Editing a nanobody against a Bacillaceae dienelactone hydrolase

Target, dienelactone hydrolase from Bacillaceae: MNNCEVQNTTILVIHEIYGINNHIKDICNNLKESGFTVICPNLLGKTENFCYEDENKAYRHFVDMIGFEFAADQIITLAKELRSSSSNFYILGFSIGATIAWLCSKYNRLFDGVIGFYGSRIRDYLEVIPQCETLLFFPMKEKSFDPDIIINKLNTKNMTQIIQVEGVHGFTDQSTPYYDQASSEYCYQEMFDFILKQNHKKRNKRKLNNQS

Starting nanobody, numbered sequentially along the chain: QVQLVESGGGSVQAGGSLRLSCAASGSTSYILDMGWFRQAPGKEREGVAALNKVLRYTYYANSVKGRFTVSLDNAKNTVYLQMNSLKPEDTALYYCAATTIGIGDTLDESDFEYWGQGTQVTVSA

Here is the predicted structure of the unmutated complex.
């Protein structure tokens, strides 16, 4: 039961350090119920998902055994294969996945938009210049750094919109004490509005070109 | 939409071999994982084997490890299940399944979006 706002829209979802767990599955299922085509690669491969109690181990495994740049290269390879099958194509990442999505934003004409939730390690890749509209959500507090530092630097970037909300890292995850319902719902509404706006702009361009 | 069509089922004596095929058609470019499930009479459906197209790794249930091999012919969009050293316990309806959501370290049927009709495998003692 799709309308024109979600028609032929594909979202490539990039998971957190824990793997494709119930939080990520719920996100993917909710997006499918909204009418999007959803693709979510497992970056951990054959490595078992990590429990939340193993946060440090999960992070060290990602950084030491996978790496942000290698993961981004894998995602770009997949995205190039998917681009031709989708009229509207977005990448959506959470935590490390948001940083991976940010790294992918530098590629021209690959994504119609990039969306990231609490991508704290974006601070390590500020040289990236987005080539598509990019929407980033940050909480008011992070455990290991002040989000205002990232936000001040990112506000100088073209095509980059920052929304800061109450809560901490992981505020979208209903299965943890970090969940903030108001912030999560607000960010998802802003994300849907962002996607609709970009799809509308693309459709209006086609209408103008067809007047010849 | 993805359609999955299984073939290659049949009857065989214990110790024998069968090769199942699953041809995928439709919007197959979105598929990340393809796999096989089976359901014996009176039992819950269980995962057998799966293959990830992007990272090229495979998963096997412990009960079939070393006897079954999953493989992919990407040009034909067809996944195969080579079943060797078959046992009466392998008797089941075998289903092909596919998903756009990458599977984790276990074969969970709730992660698979697309399902075939199934093909019967019967192994006599």
């Amino acid at each position: 039961m799709n309308n024109c706002e979600v028609q032929n829209t594909t979202i490539l979802v990039i998971h957190e350090i824990y793997g494709i767990n119930n939080h990520i599955k719920d996100i993917c299922n909710n997006l499918k119920e909204s009418g999007f085509t959803v693709i979510c690669p497992n970056l951990l491969g054959k490595t078992e998902n990590f429990c939340y109690e193993d946060e440090n181990k999960a992070y060290r495994h990602f950084v030491d055994m996978i790496g942000f740049e290698f993961a981004a290269d894998q995602i770009i390879t997949l995205a190039k294969e998917l681009r031709s099958s989708s009229s509207n194509f977005y990448i959506l990442g959470f935590s490390i996945g948001a940083t991976i999505a940010w790294l992918c934003s530098k590629y021209n004409r690959l994504f119609d938009g990039v969306i990231g939730f609490y991508g704290s390690r974006i601070r390590d890749y500020l040289e990236v210049i987005p080539q598509c509209e990019t929407l980033l959500f940050f909480p008011m507090k992070e455990k290991s750094f002040d989000p205002d530092i990232i936000i001040n630097k990112l506000n100088t970037k073209n095509m980059t919109q920052i929304i800061q909300v109450e809560g901490v890292h992981g505020f979208t995850d209903q299965s943890t004490p970090y969940y903030d319902q108001a912030s999560s719902e607000y960010c998802y509404q802003e994300m849907f509005d962002f996607i609709l706006k970009q799809n509308h702009k693309k459709r209006n361009k086609r209408k103008l070109n067809n007047q010849s | 939409q993805v359609q999955l069509v299984e073939s290659g089922g049949g009857s065989v004596q214990a110790g024998g071999s069968l090769r199942l095929s699953c041809a995928a058609s439709g919007s197959t470019s979105y598929i990340l994982d393809m796999g096989w499930f089976r359901q014996a009479p009176g039992k819950e459906r269980e995962g057998v084997a799966a293959l990830n197209k992007v990272l090229r790794y495979t998963y096997y249930a412990n009960s079939v490890k070393g006897r079954f091999t999953v493989s992919l012919d990407n040009a034909k969009n067809t996944v195969y299940l080579q079943m060797n050293s078959l046992k009466p316990e392998d008797t089941a309806l075998y289903y092909c399944a596919a998903t756009t959501i990458g599977i984790g370290d276990t074969l969970d049927e709730s992660d698979f979006e697309y399902w075939g009709q199934g093909t019967q495998v019967t192994v006599s003692a």

All structures and outcomes here were computed, and none was confirmed by experiment.

1. The mutant with Ser29 to Arg, Leu55 to Ile and Glu113 to Ala was predicted to bind less tightly than the starting template. Arg29 lost the hydrogen bond to target Ser85, Ala113 gave up the salt bridge to target Lys32, and position 55 stayed marginal. The lost polar contacts were plausible causes, though no edit could be blamed alone.

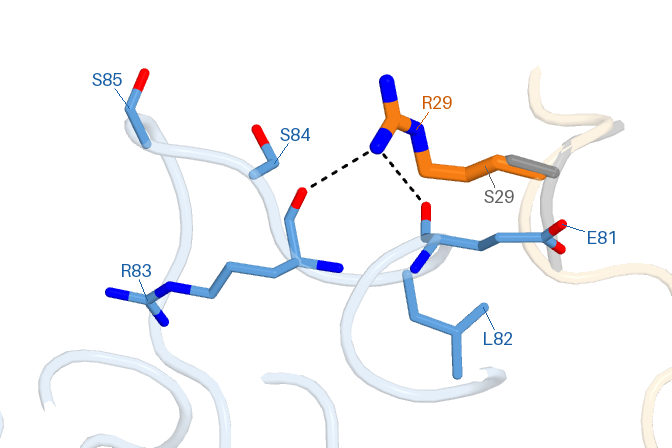
Ser29 to Arg near target Glu81 through Ser85, with the old side chain gray, the new one orange and target residues blue. Only one of the repeated predictions is pictured each time, with dashes for its possible hydrogen bonds; the text counts only contacts that most of the models share.

2. Under Tyr57 to Ser, Ile101 to Tyr and Gly104 to His, the modelled interface became far weaker. In the template, Tyr57 lay against target Gly45 and Lys46, and Ile101 against target Cys28, Lys32 and Cys40. The mutant could not be placed reliably, so crowding by the larger CDR3 side chains was only a guess.

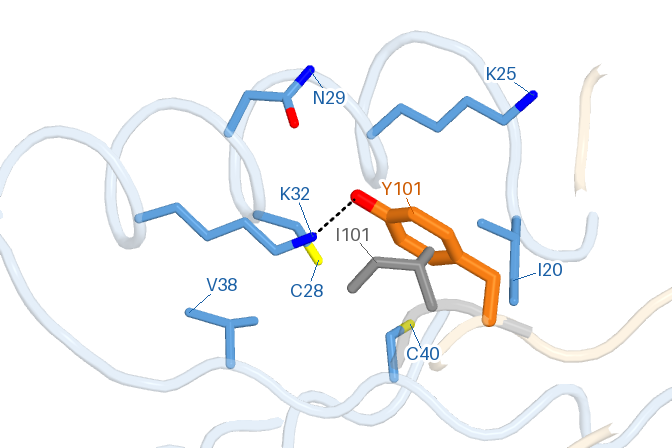
Ile101 to Tyr among target Cys28, Lys32, Val38 and Cys40.

3. With Tyr30 to Phe, Gly102 to Ala and Asp111 to Glu, predicted association was strongly disfavored relative to the template. Phe30 kept the ring's packing but lost the hydrogen bonds to target Ser85 and Ser86. Ala102 added contact with target Pro41 and Asn42, and Glu111 preserved the salt bridge to target Lys25. These modest changes did not explain so large a drop.

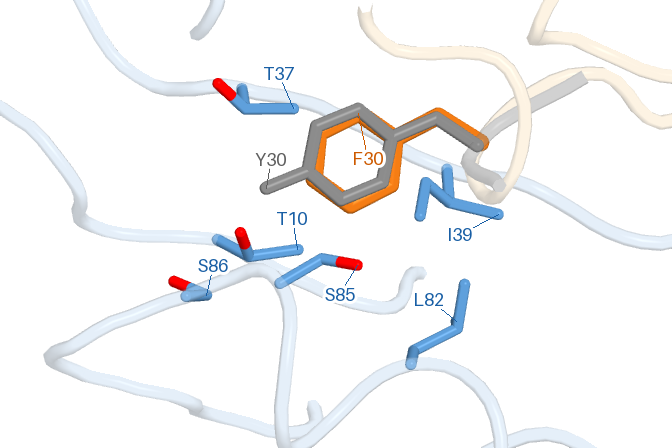
Tyr30 to Phe beside target Thr37, Ile39, Leu82, Ser85 and Ser86.

4. The Tyr57 to Asp mutant was expected to bind about as well as the template, which was kept. This CDR2 position lost its packing against target Gly45 but still met target Lys46. A negative charge near that lysine may have offset the missing ring, although no salt bridge appeared.

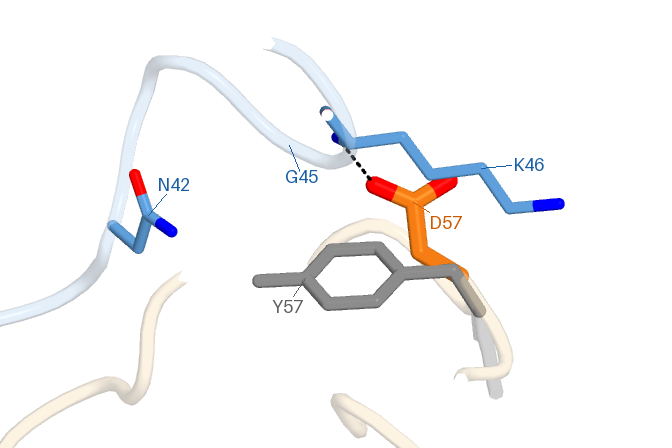
Tyr57 to Asp near target Asn42, Gly45 and Lys46.

5. Under Tyr57 to Ser, Gly102 to Ser and Asp111 to Glu, the computed interface became much weaker. Ser57 made no lasting contact, Ser102 reached target Pro41 and Asn42, and Glu111 still paired with target Lys25. Binder Leu32 also lost its packing against target Cys40 and Leu78. Glu111 and a side chain at 102 were shared with mutant 3, but neither was isolated.

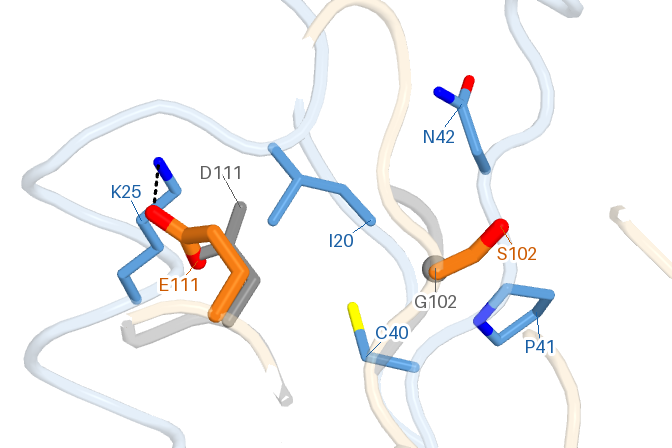
Gly102 to Ser and Asp111 to Glu with target Lys25, Cys40, Pro41 and Asn42.

6. For the binder carrying Gly104 to Tyr, modelled association was heavily disfavored. The CDR3 glycine had only grazed target Asn42, whereas the tyrosine rested against target Ile20 and Asn49. The added contact did not account for the loss; perhaps the loop accommodated a bulky ring poorly.

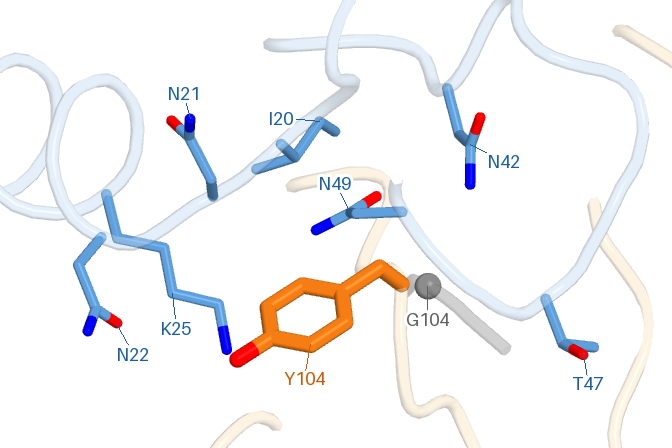
Gly104 to Tyr near target Ile20, Asn42 and Asn49.

7. The Ile101 to Leu mutant was predicted to bind far less tightly than the template. Isoleucine had fitted against target Cys28, Lys32 and Cys40, while leucine merely brushed the latter two. Since the residues match in size and are similarly hydrophobic, this spot probably depended on isoleucine's shape, which branches closer to the backbone.

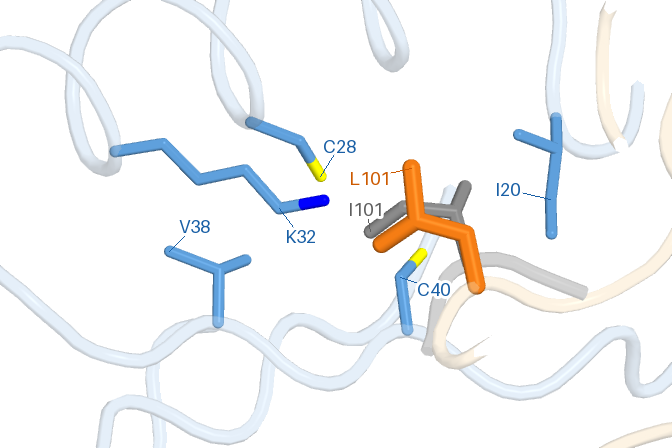
Ile101 to Leu among target Cys28, Lys32 and Cys40.

8. Under Thr100 to Tyr, the predicted interface became neither stronger nor weaker, and the edit was not kept. The hydrogen bond to the backbone of target Val38 disappeared, but the ring added packing against target Thr37 alongside Ile39. The main-chain hydrogen bond to target Cys40 survived, which may explain why the trade was tolerated.

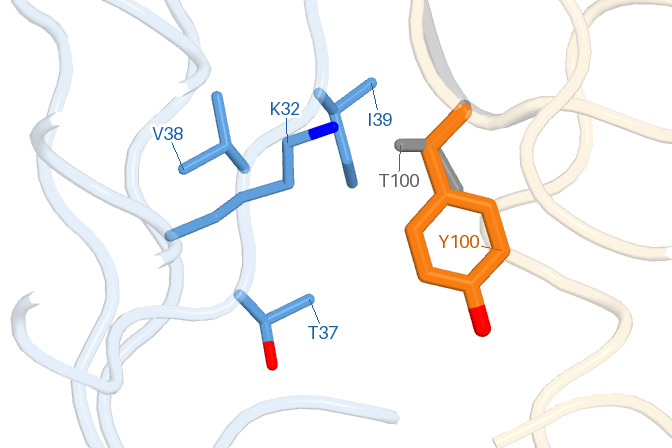
Thr100 to Tyr beside target Thr37, Val38 and Ile39.

9. With Val54 to Thr, Leu55 to Arg and Ile101 to Gly, computed association was strongly disfavored. No dependable binding geometry emerged. Binder Val54 and Leu55 had hardly engaged the target, so removing the well-packed Ile101 side chain was the likeliest cause, in line with mutant 7.

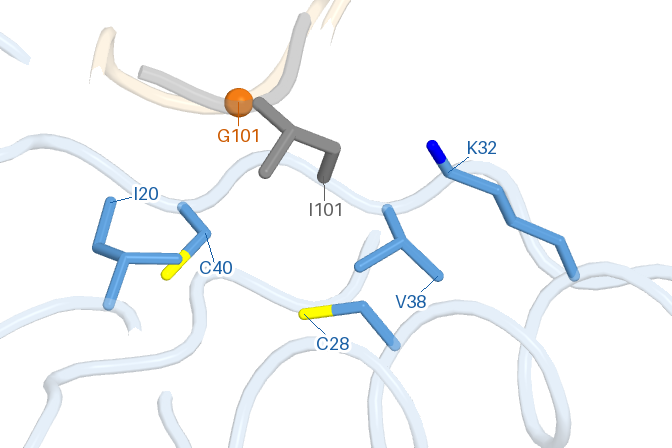
Ile101 to Gly with target Cys28, Lys32, Val38 and Cys40.

10. The Tyr30 to Arg mutant was expected to bind less tightly than the template. This CDR1 position still touched target Thr37 and Ile39 and bonded to the Ser85 backbone, but lost its packing against target Leu82 and Ser85 and its hydrogen bond to Ser86. A flexible, charged chain seemed a poor substitute for a ring on this partly hydrophobic surface.

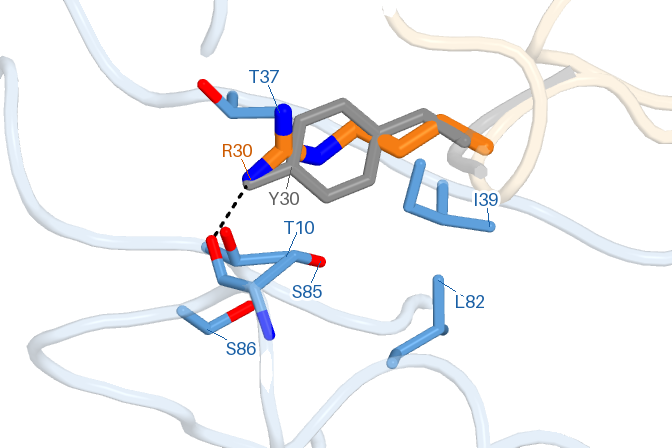
Tyr30 to Arg near target Thr37, Ile39, Leu82 and Ser85.

11. Under Tyr30 to Lys, Tyr57 to Lys and Asp105 to Glu, the modelled interface became weaker. Lys30 found a hydrogen bond to target Thr10 but let go of Ser85 and Ser86. Lys57 only skimmed target Gly45, and position 105 moved from the like-charged target Glu48 to Lys46. Losing the aromatic rings may have outweighed any relief of repulsion.

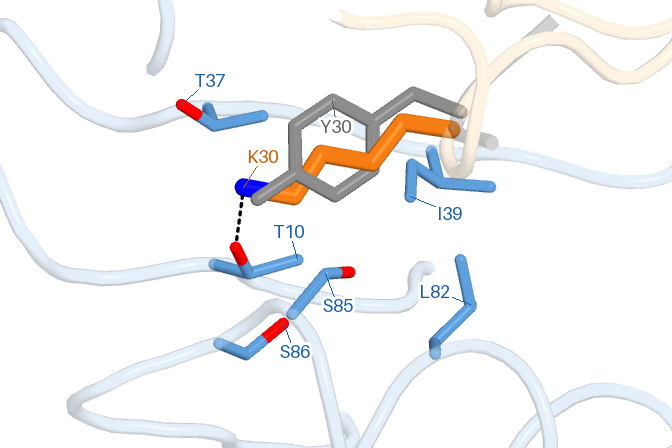
Tyr30 to Lys near target Thr10, Thr37, Ile39 and Leu82.

12. For the binder carrying Ser29 to Lys, Tyr30 to Phe and Gly102 to Ser, predicted association was favored, and it became the template. Positions 29 and 30 lost their hydrogen bonds, but Phe30 still covered target Thr37, Ile39, Leu82 and Ser85. Ser102 kept the backbone bond to target Cys40 and added packing against Pro41 and Asn42, while binder Tyr57 gained a hydrogen bond to that asparagine. No edit earned sole credit, but seeing Phe30 and Ser102 tolerated shifted suspicion toward Glu111 in mutants 3 and 5.

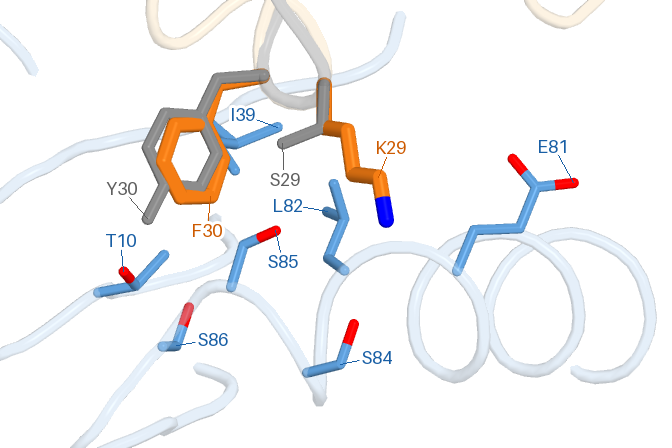
Tyr30 to Phe and Ser29 to Lys with target Ile39, Glu81, Leu82 and Ser85.

13. The Thr58 to Asp mutant was predicted to bind as well as the new template and was not carried forward. Thr58 had been in slight contact with target Lys46, and Asp58 hydrogen-bonded to it through the binder's backbone. Such a bond needs no particular side chain, which fitted the neutral result.

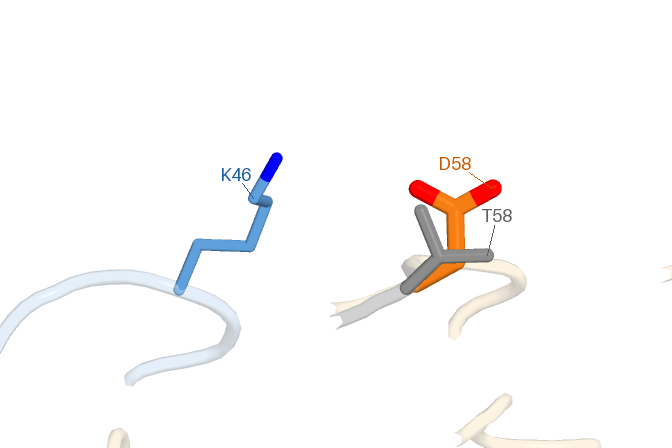
Thr58 to Asp beside target Lys46.

14. Under Gly104 to Thr, the computed interface became weaker. Where glycine had made little contact, threonine hydrogen-bonded to target Asn49 and the Ile20 backbone. However, binder Ile103 lost its backbone bond to target Asn42, and binder Leu32 and Asp105 lost packing against target Leu78 and Glu48, respectively. In this template, the local gains apparently cost some fit elsewhere.

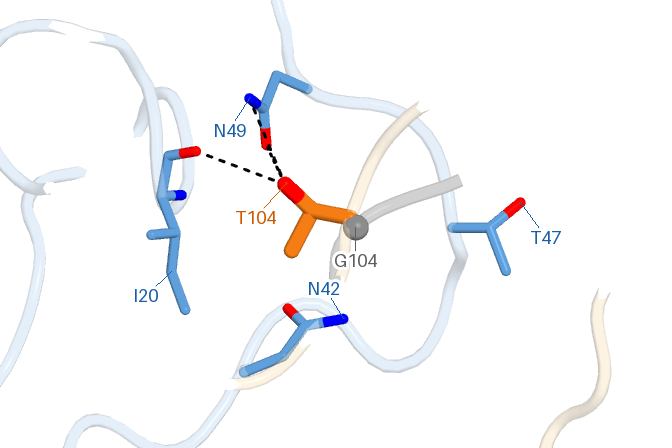
Gly104 to Thr near target Ile20, Asn42 and Asn49.

15. With Tyr57 to Lys, modelled association was strongly disfavored relative to the template. The hydrogen bond to target Asn42 and the packing against Gly45 and Lys46 gave way to a glancing contact with Thr47. Aspartate had been tolerated here in the earlier template, so a positive charge near target Lys46 may have added to the damage.

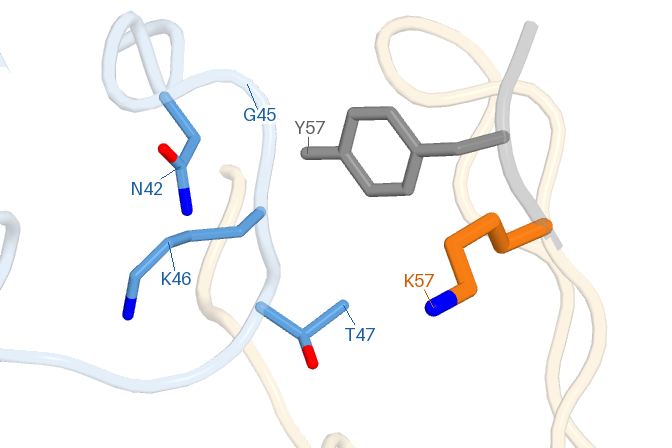
Tyr57 to Lys with target Asn42, Gly45, Lys46 and Thr47.

16. The Val54 to Phe mutant was expected to bind more tightly than the template, and replaced it. Valine had scarcely reached target Leu78, whereas the ring extended from CDR2 onto target Pro41, Leu43, Gln74, Ile75 and Leu78. Covering this largely hydrophobic patch probably outweighed the hydrogen bonds that binder Tyr57 and Ile103 lost with target Asn42.

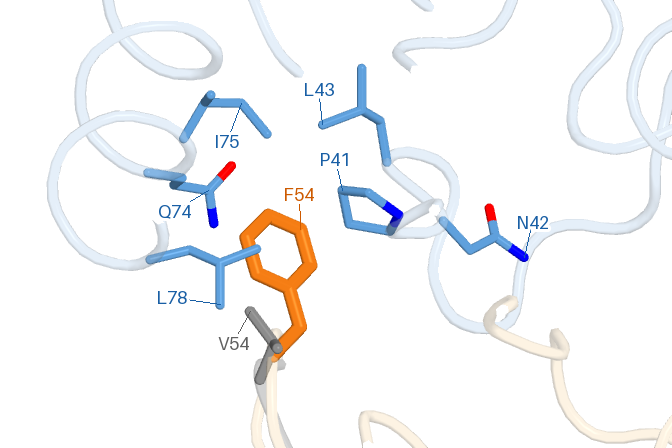
Val54 to Phe among target Pro41, Leu43, Gln74, Ile75 and Leu78.

17. Under Leu32 to Ile, Ile103 to Pro and Gly104 to Thr, the predicted interface became stronger, and all three edits entered the template. Ile32 retained the packing against target Ile39, Pro41 and Leu78, while Pro103 had no persistent contact. Thr104 hydrogen-bonded to target Lys25 and the Ile20 backbone, and binder Tyr57 regained its bond to target Asn42. Because Thr104 alone had hurt earlier, proline may have shaped the loop to suit it, though Ile32 and Phe54 also distinguished this binder from mutant 14.

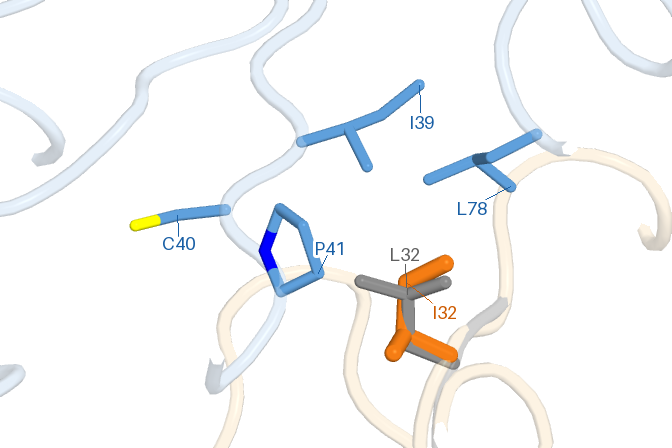
Leu32 to Ile beside target Ile39, Cys40, Pro41 and Leu78.

18. For the binder carrying Tyr59 to His, Ser102 to Met and Thr104 to Glu, computed association was heavily disfavored, and the template stayed. Tyr59 had rested on target Lys46 and Thr47, Ser102 against target Cys40 through Asn42, and Thr104 by target Ile20 and Lys25. Longer side chains at 102 and 104 may not have fitted, but without a trustworthy pose the cause remained open.

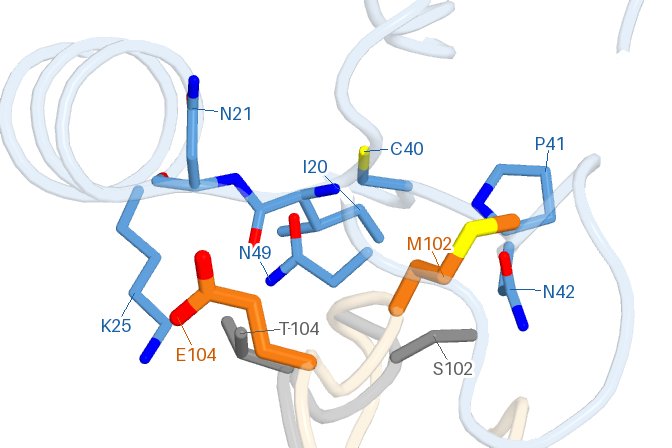
Ser102 to Met and Thr104 to Glu, laid onto the template's pose, near target Ile20, Lys25, Cys40 and Asn42.

The best design overall was mutant 17, predicted to bind far better than the start. It carried Ser29 to Lys, Tyr30 to Phe, Leu32 to Ile, Val54 to Phe, Gly102 to Ser, Ile103 to Pro and Gly104 to Thr.

Final sequence: QVQLVESGGGSVQAGGSLRLSCAASGSTKFIIDMGWFRQAPGKEREGVAALNKFLRYTYYANSVKGRFTVSLDNAKNTVYLQMNSLKPEDTALYYCAATTISPTDTLDESDFEYWGQGTQVTVSA

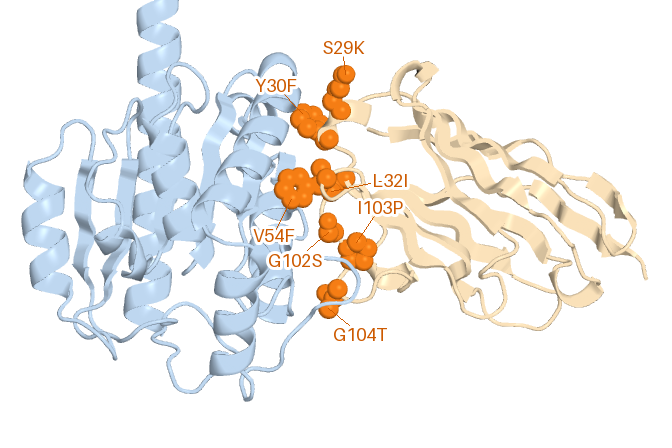
The final complex, with the target pale blue, the binder pale orange and side chains that differ from the start as orange spheres.

The predictions favored a binder whose CDR3 backbone paired with target Cys40 through positions 100 and 102, with isoleucine at 101 fitted against target Cys28, Lys32 and Val38. Position 100 accepted threonine or tyrosine, and the best design had a small serine at 102. Thr104 was favored only in combination with Pro103 and Ile32, in a template carrying Phe54. Binder Asp111 and Glu113 supplied salt bridges to target Lys25 and Lys32.

Outside CDR3, the predictions favored covering the hydrophobic surface around target Ile39, Pro41, Leu43, Leu78 and Leu82, using an aromatic ring at binder position 30, an aliphatic chain at 32 and phenylalanine at 54, the only edit that helped by itself. Binder Tyr57 and Tyr59 held the loop around target Lys46. The changes to avoid were leucine at 101, a positive charge at 30 or 57, and tyrosine at 104. Other replacements of Ile101, glutamate at 111, loss of Glu113 and long side chains at 102 or 104 were also suspect, though they appeared only alongside other edits.